The target is an IPExxxVDY family protein from Bacillales.

Target sequence: MLNASEIYSSIDNFFNKFDMEKTIDSRCEHIDCYYIDSNKEKYIFACKVFENKHELFAEWELAQDQDIALYMQSELFPRNDIRWDIYYLLIYIGEDEFGIDEYYNIEKDRFCCKKYVIKARTEQECIDNFNFKLPLTSNFYQLDKLSNLITDEEFFQELRKKVTFNKDILSDKVLSDLFVHKNELIDRLKGD

Starting minibinder sequence: MSRRFSRRTARRFIRLFSELTEALTGEPPPRSPAALRRLSDDELADEAAEAVDRFQRELARRAR

Predicted complex (target, then binder):
């Protein structure tokens, strides 16, 4: 069985290929570390290694609730959109098998971040799972990009149905201007 | 039937309009990030629409 130091050596190498920097924050009491791009524009991958199945099911929610939701999203990155792009990687190095329903219940959880249970009985198995599941590979990136486009259109259709005031604010030009110039507009609105 | 949509897009949208409204009013957004993440997809769409409508109402109030 691997230990956490061995698996994090491989994980560090993987994320380094994508220019993702490892951070160990002492106020993150439950996750082991997180990986973030230096410009803080793409993704955050919060990682925790679990050595046995009982530990995983008993403790995974606490790390999510305390470190990711209450600290990282609320306090550490309060004005940076990257706080909404967190992947929580539950890295399982134990030898116990999981039922499909056990994985499904964790990975379908919609609270705060996307969860992946990563079986890592070997270093290669961990990296293979990363390449298959994470948005950093070209194949996953292409599928995620297509899914986002489809999902975004459904969101805007629902939004246009629900907005009651002036729907012109939802035009592509107005929204693009608002997103691109948000900080400048905030400064001007405060100055009024 | 309602289909799943990108929660990332919805949260970015809510953040945009909530921050613009906070700039106008000086008051913090009505929901914390943690509360937003607990919403269903339909509730999240409702929250986004409310954020847009709230911003527009406050902007119109200032213009009068």
């Amino acid at each position: 069985m691997l230990n956490a130091s061995e698996i994090y050596s491989s994980i560090d190498n993987f994320f380094n290929k994508f220019d993702m920097e490892k951070t160990i924050d002492s106020r993150c009491e439950h996750i082991d570390c997180y990986y973030i791009d230096s410009n803080k524009e793409k993704y955050i991958f919060a990682c925790k290694v679990f050595e046995n199945k009982h530990e995983l099911f008993a403790e995974w929610e606490l790390a999510q609730d305390q470190d990711i939701a209450l600290y990282m999203q609320s306090e550490l990155f309060p004005r940076n959109d990257i706080r909404w792009d967190i992947y929580y990687l539950l890295i399982y190095i134990g030898e116990d098998e999981f039922g499909i329903d056990e994985y499904y219940n964790i990975e379908k959880d919609r609270f705060c971040c996307k969860k992946y249970v990563i079986k890592a009985r070997t270093e290669q198995e961990c990296i293979d799972n990363f390449n298959f599941k994470l948005p950093l590979t070209s194949n996953f990136y292409q599928l995620d990009k297509l899914s986002n486009l489809i999902t975004d259109e459904e969101f805007f259709q629902e939004l246009r149905k629900k907005v009651t005031f002036n729907k012109d604010i939802l035009s592509d030009k107005v929204l693009s201007d608002l997103f691109v110039h948000k900080n400048e507009l905030i400064d001007r609105l405060k100055g009024d | 039937m309602s289909r799943r949509f990108s929660r990332r897009t919805a949260r970015r949208f809510i953040r945009l309009f909530s921050e613009l409204t906070e700039a106008l009013t000086g008051e913090p957004p009505p929901r914390s990030p943690a509360a937003l993440r607990r919403l269903s997809d339909d509730e999240l769409a409702d929250e986004a629409a409310e954020a847009v409508d709230r911003f527009q109402r406050e902007l119109a109030r200032r213009a009068r």

All structures and outcomes here are computed rather than measured, with each variant's effect inferred from its predicted interface.

What happens when the starting binder takes A10Y, R11M, F13W and D53Y? It is predicted to bind far more weakly. In the parent (the best design so far), Ala10 and Phe13 lie against target Phe155, Arg11 grazes target Trp84, and Asp53 hydrogen-bonds to target Thr164 and Phe165. Larger rings may crowd these sites, but the variant has no reliable pose to show it.

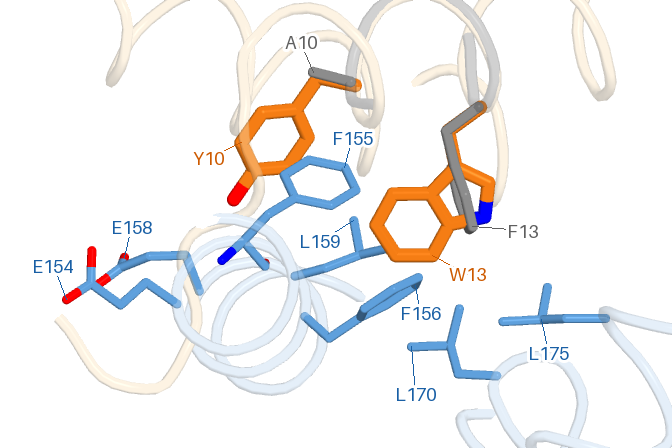
F13W and A10Y on the parent's pose near target Phe155, Phe156 and Leu159, with old side chains gray, new ones orange and target residues blue. Dashes in these pictures mark polar contacts in a single prediction; the text follows the consensus of the predictions, so the two can differ.

How do D41Y and Q56W fare? Predicted binding is weaker, and the binder's placement is uncertain. Binder Asp41 had no steady contact, while Gln56, in helix 3, hydrogen-bonded to the backbone of target Asn166. Tryptophan may be unable to reproduce that bond.

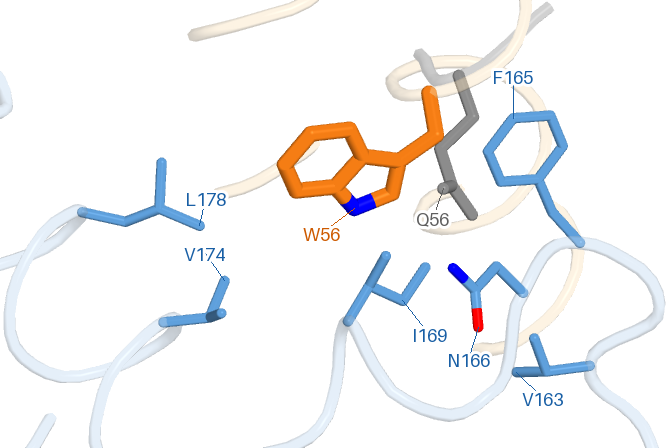
Q56W near target Phe165, Asn166 and Ile169.

What about P33D and R37Y, in helix 2? The prediction is essentially unchanged, so the parent stays. Binder Asp33 remains beside target Trp84 and adds a salt bridge to target Arg83. Binder Tyr37 gives up arginine's contact with target Phe111 but hydrogen-bonds to the Trp84 backbone. The new polar contacts bring no net gain.

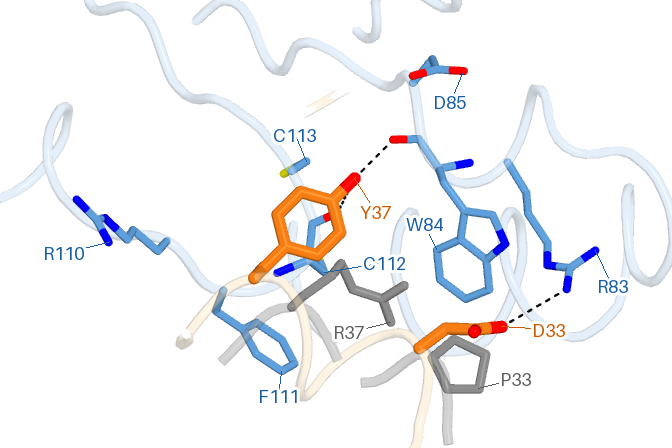
R37Y and P33D near target Arg83, Trp84 and Phe111.

What do R3L and F13V do? The modelled interface improves, making this variant the parent. In the opening loop, Arg3 touched target Glu154, whereas Leu3 only brushes target Glu158. Binder Val13 keeps target Phe155 and Phe156 but loses Leu159, Leu170 and Leu175. Meanwhile binder Thr9 and Arg12 reach target Phe156 and Phe179, respectively, so the smaller side chain may let helix 1 settle better.

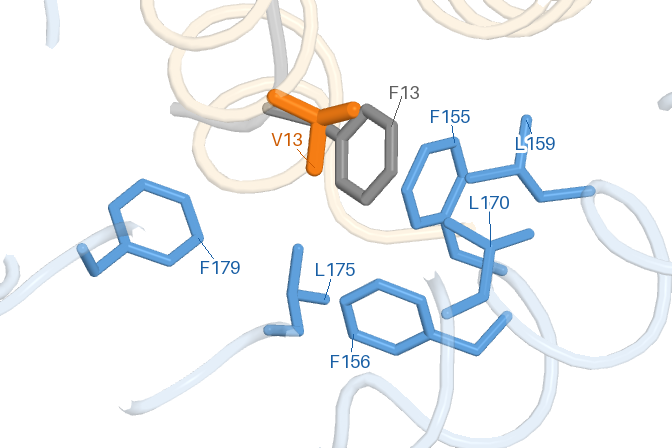
F13V beside target Phe155 and Phe156.

How does the parent take R11V, L20V, P33S and D53L? It comes out far behind in the prediction, with no dependable pose. Binder Arg11 had formed a salt bridge with target Asp85, Leu20 met target Leu185 and Leu189, and Pro33 rested against target Trp84. Leucine also lacks Asp53's hydrogen-bonding side chain. Any of these changes could contribute.

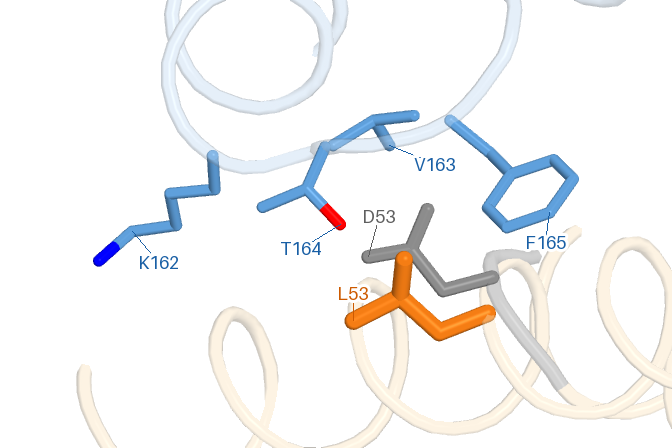
D53L on the parent's pose, near target Val163, Thr164 and Phe165.

And with L3Q, R8F, L16Y and Q56Y? Predicted binding is much weaker, and the binder cannot be placed with confidence. Binder Leu3 made little contact, but Arg8 paired with target Asp85, Leu16 nestled against target Leu178 and Phe179, and Gln56 bonded to target Asn166. Rings may fit these sites poorly, though none is tested alone.

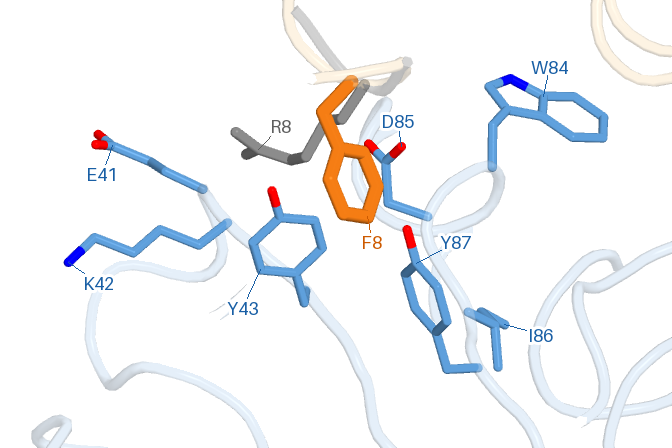
R8F on the parent's pose, near target Tyr43, Trp84 and Asp85.

What follows from F5I, R11K, V13S and E19Q? The modelled interface deteriorates sharply, leaving no trustworthy pose. Binder Phe5 and Val13 both covered target Phe155, a greasy surface that serine should suit poorly. Lysine keeps binder Arg11's charge, but glutamine removes the charge behind Glu19's salt bridge to target Lys182.

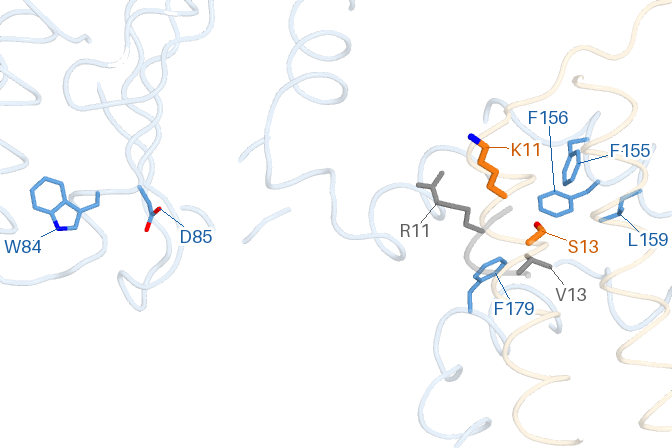
V13S and R11K with target Trp84, Asp85, Phe155 and Phe156.

Where do R15M, A45L, R57I and R62W lead? This variant is predicted to bind more tightly and becomes the parent. Binder Ala45 touched only target Lys162, while Leu45 also reaches Phe155, Glu158 and Leu159. Binder Met15 removes a positive charge near target Arg83 and meets Trp84. Binder Ile57 preserves contact with target Phe165, and Trp62 finds target Leu189 and Asp192, where arginine had no steady partner. Added nonpolar contact and less repulsion plausibly share the credit.

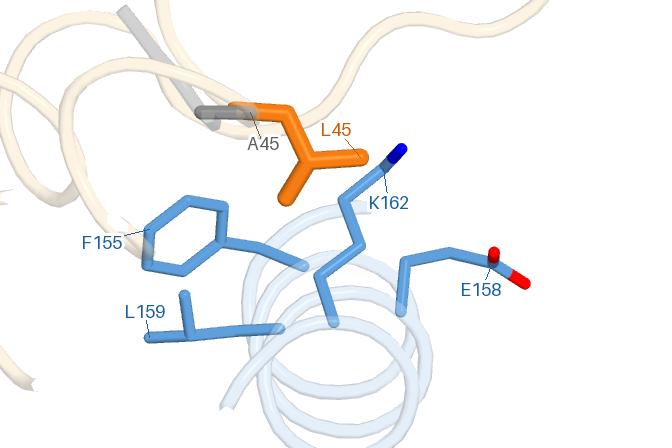
A45L among target Phe155, Glu158, Leu159 and Lys162.

How do R12Q, A23I and I57Y compare? They come out well behind in the prediction, without a settled pose. Glutamine cannot keep binder Arg12's salt bridge to target Asp81. The other edits add bulk where Ala23 met target Ile186 and Leu189, and where Ile57 met target Phe165. The cause remains unresolved.

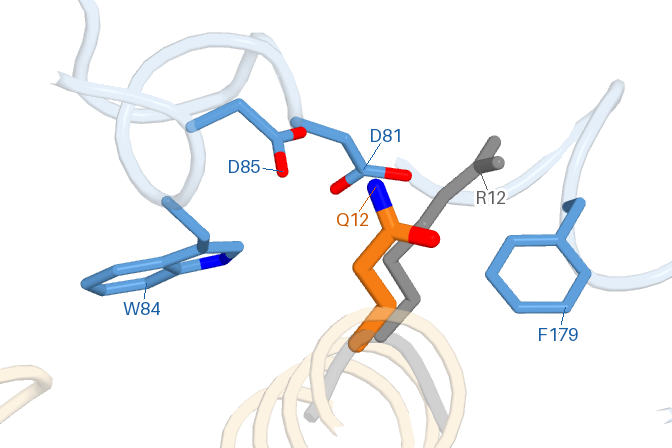
R12Q on the parent's pose, near target Asp81 and Phe179.

What is the effect of R4N, L24I and D41K? Predicted binding is stronger, and all three carry forward. Binder residue 4 shifts its backbone hydrogen bond from target Thr151 to Glu154. Binder Ile24 meets target Leu189 as leucine did, and position 41 still has no steady partner. Nearby, binder Ser6 bonds to target Asp152, while Thr9 and Arg12 reach target Leu149, suggesting a better-seated opening loop and helix.

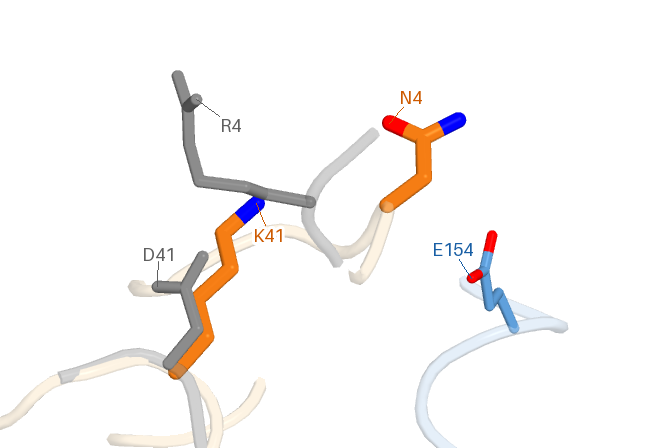
R4N and D41K, with the old binder overlaid on the new pose and target Glu154 drawn.

What comes of A23S and L45Y? The variant is predicted to bind much more weakly. Binder Ser23 loses alanine's contact with target Leu189, and Tyr45 loses leucine's contact with target Leu159. The recent links to target Glu154 and Leu149 vanish too. Both edits put a hydroxyl near hydrophobic surface, which may be unfavorable.

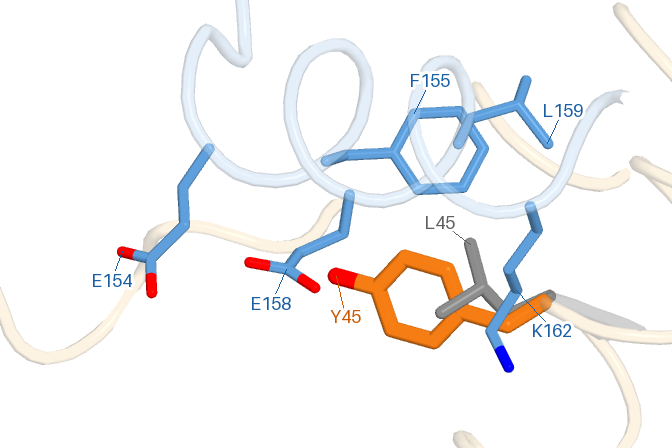
L45Y near target Phe155 and Leu159, with the old binder overlaid on the new pose.

How about E22D and I24E? The modelled interface deteriorates greatly. Binder position 22 has no steady contact either way, but Glu24 scarcely reaches target Leu189, which isoleucine lay against. Binder Trp62 loses its hold on Leu189 as well. A charge beside this leucine is the likelier culprit.

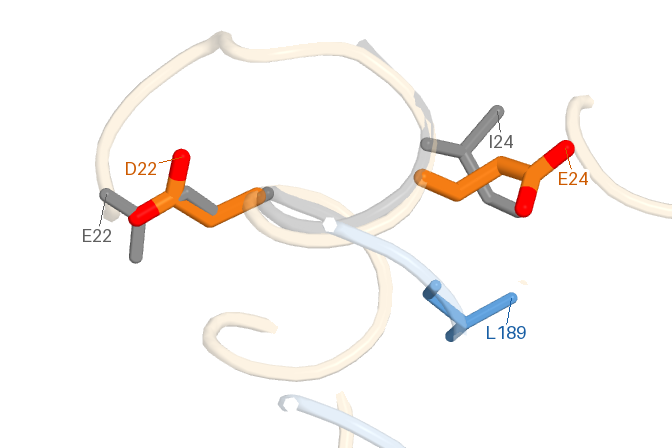
E22D and I24E, with the old binder overlaid on the new pose and target Leu189 drawn.

What do P28E, L45M, D53V and Q56W bring? Predicted binding is weaker, and the pose shifts. Binder position 28 stays without a steady contact, and Met45 keeps leucine's partners. Binder Val53 and Trp56, however, lose the hydrogen bonds to the target's Thr164–Asn166 loop. That loss is a plausible cause, consistent with every earlier variant that replaced Asp53 or Gln56.

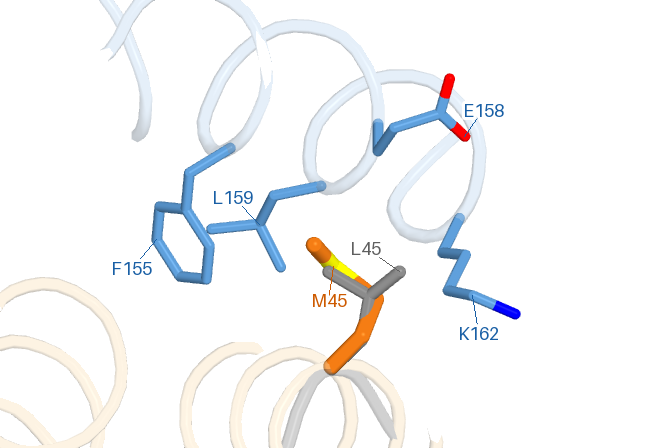
L45M near target Phe155, Leu159 and Lys162, with the old binder overlaid on the new pose.

What happens with R8W and E22I? The variant comes out ahead in the prediction and becomes the parent. Binder Arg8 no longer had a steady partner, whereas Trp8 spreads across target Trp84, Arg110, Phe111 and Cys112. Binder Arg11 gains a hydrogen bond to target Gln73, and Arg37 gains salt bridges to target Glu61 and Asp109. Binder Ile22 makes no steady contact, so the broad indole ring is the likelier contributor, though it is not tested alone.

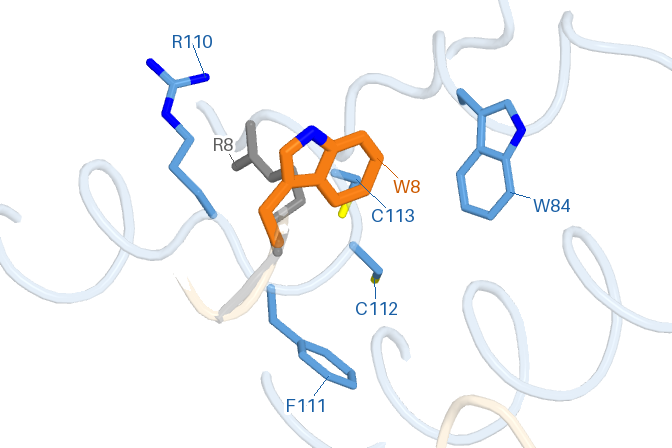
R8W near target Trp84, Arg110 and Phe111, with the old binder overlaid on the new pose.

How do F17L and V52I fare? Predicted binding is far weaker. Binder Phe17 spanned target Ile169, Leu170, Leu175 and Leu178, but Leu17 only skims Ile169. Although binder Ile52 adds target Leu159, the pose shifts and Trp8 parts from target Trp84. Leucine probably underfills the site that held the ring.

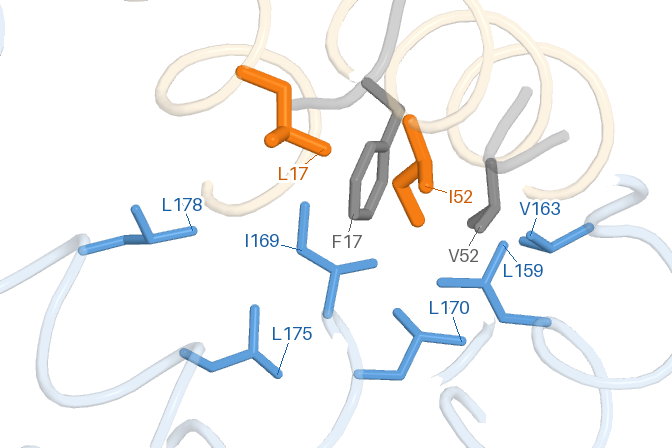
V52I and F17L near target Leu159, Ile169, Leu170 and Leu175.

Which design is best overall? It is the variant that added R8W and E22I, which also carries R3L, R4N, F13V, R15M, L24I, D41K, A45L, R57I and R62W. Its modelled interface is confident, and it is predicted to bind far more tightly than the start.

Final sequence: MSLNFSRWTARRVIMLFSELTIAITGEPPPRSPAALRRLSKDELLDEAAEAVDRFQIELARWAR

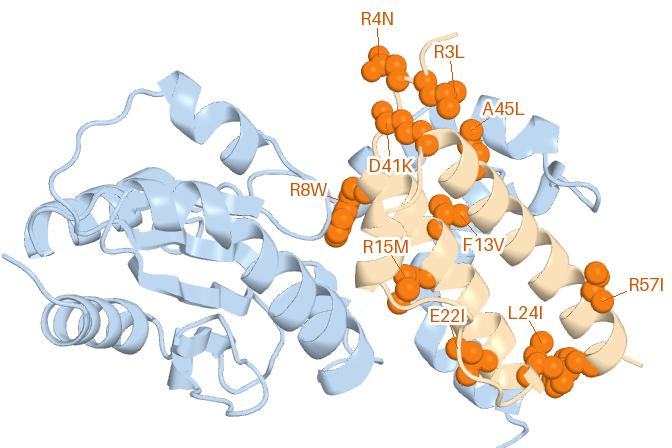
The final complex, with the target pale blue, the binder pale orange and side chains that differ from the start as orange spheres.

What does this target want from a binder? Although edits were only tested in groups, the predictions favor well-fitted hydrophobic side chains: binder Phe5, Ala10, Val13 and Leu45 around target Phe155, Phe17 against the patch at target Leu170 and Leu175, and Ala23, Ile24 and Trp62 around target Leu189. They also favor binder Trp8 against target Trp84 and Phe111.

On the polar side, they favor keeping binder Asp53 and Gln56 hydrogen-bonded to the target's Thr164–Asn166 loop, with binder Arg37 facing target acids and Glu19 facing target Lys182. They argue against polar side chains at binder positions 13, 23 and 24, large rings at 10, 13 and 45, a smaller residue at 17, and replacing 53 or 56 with hydrophobic or aromatic residues.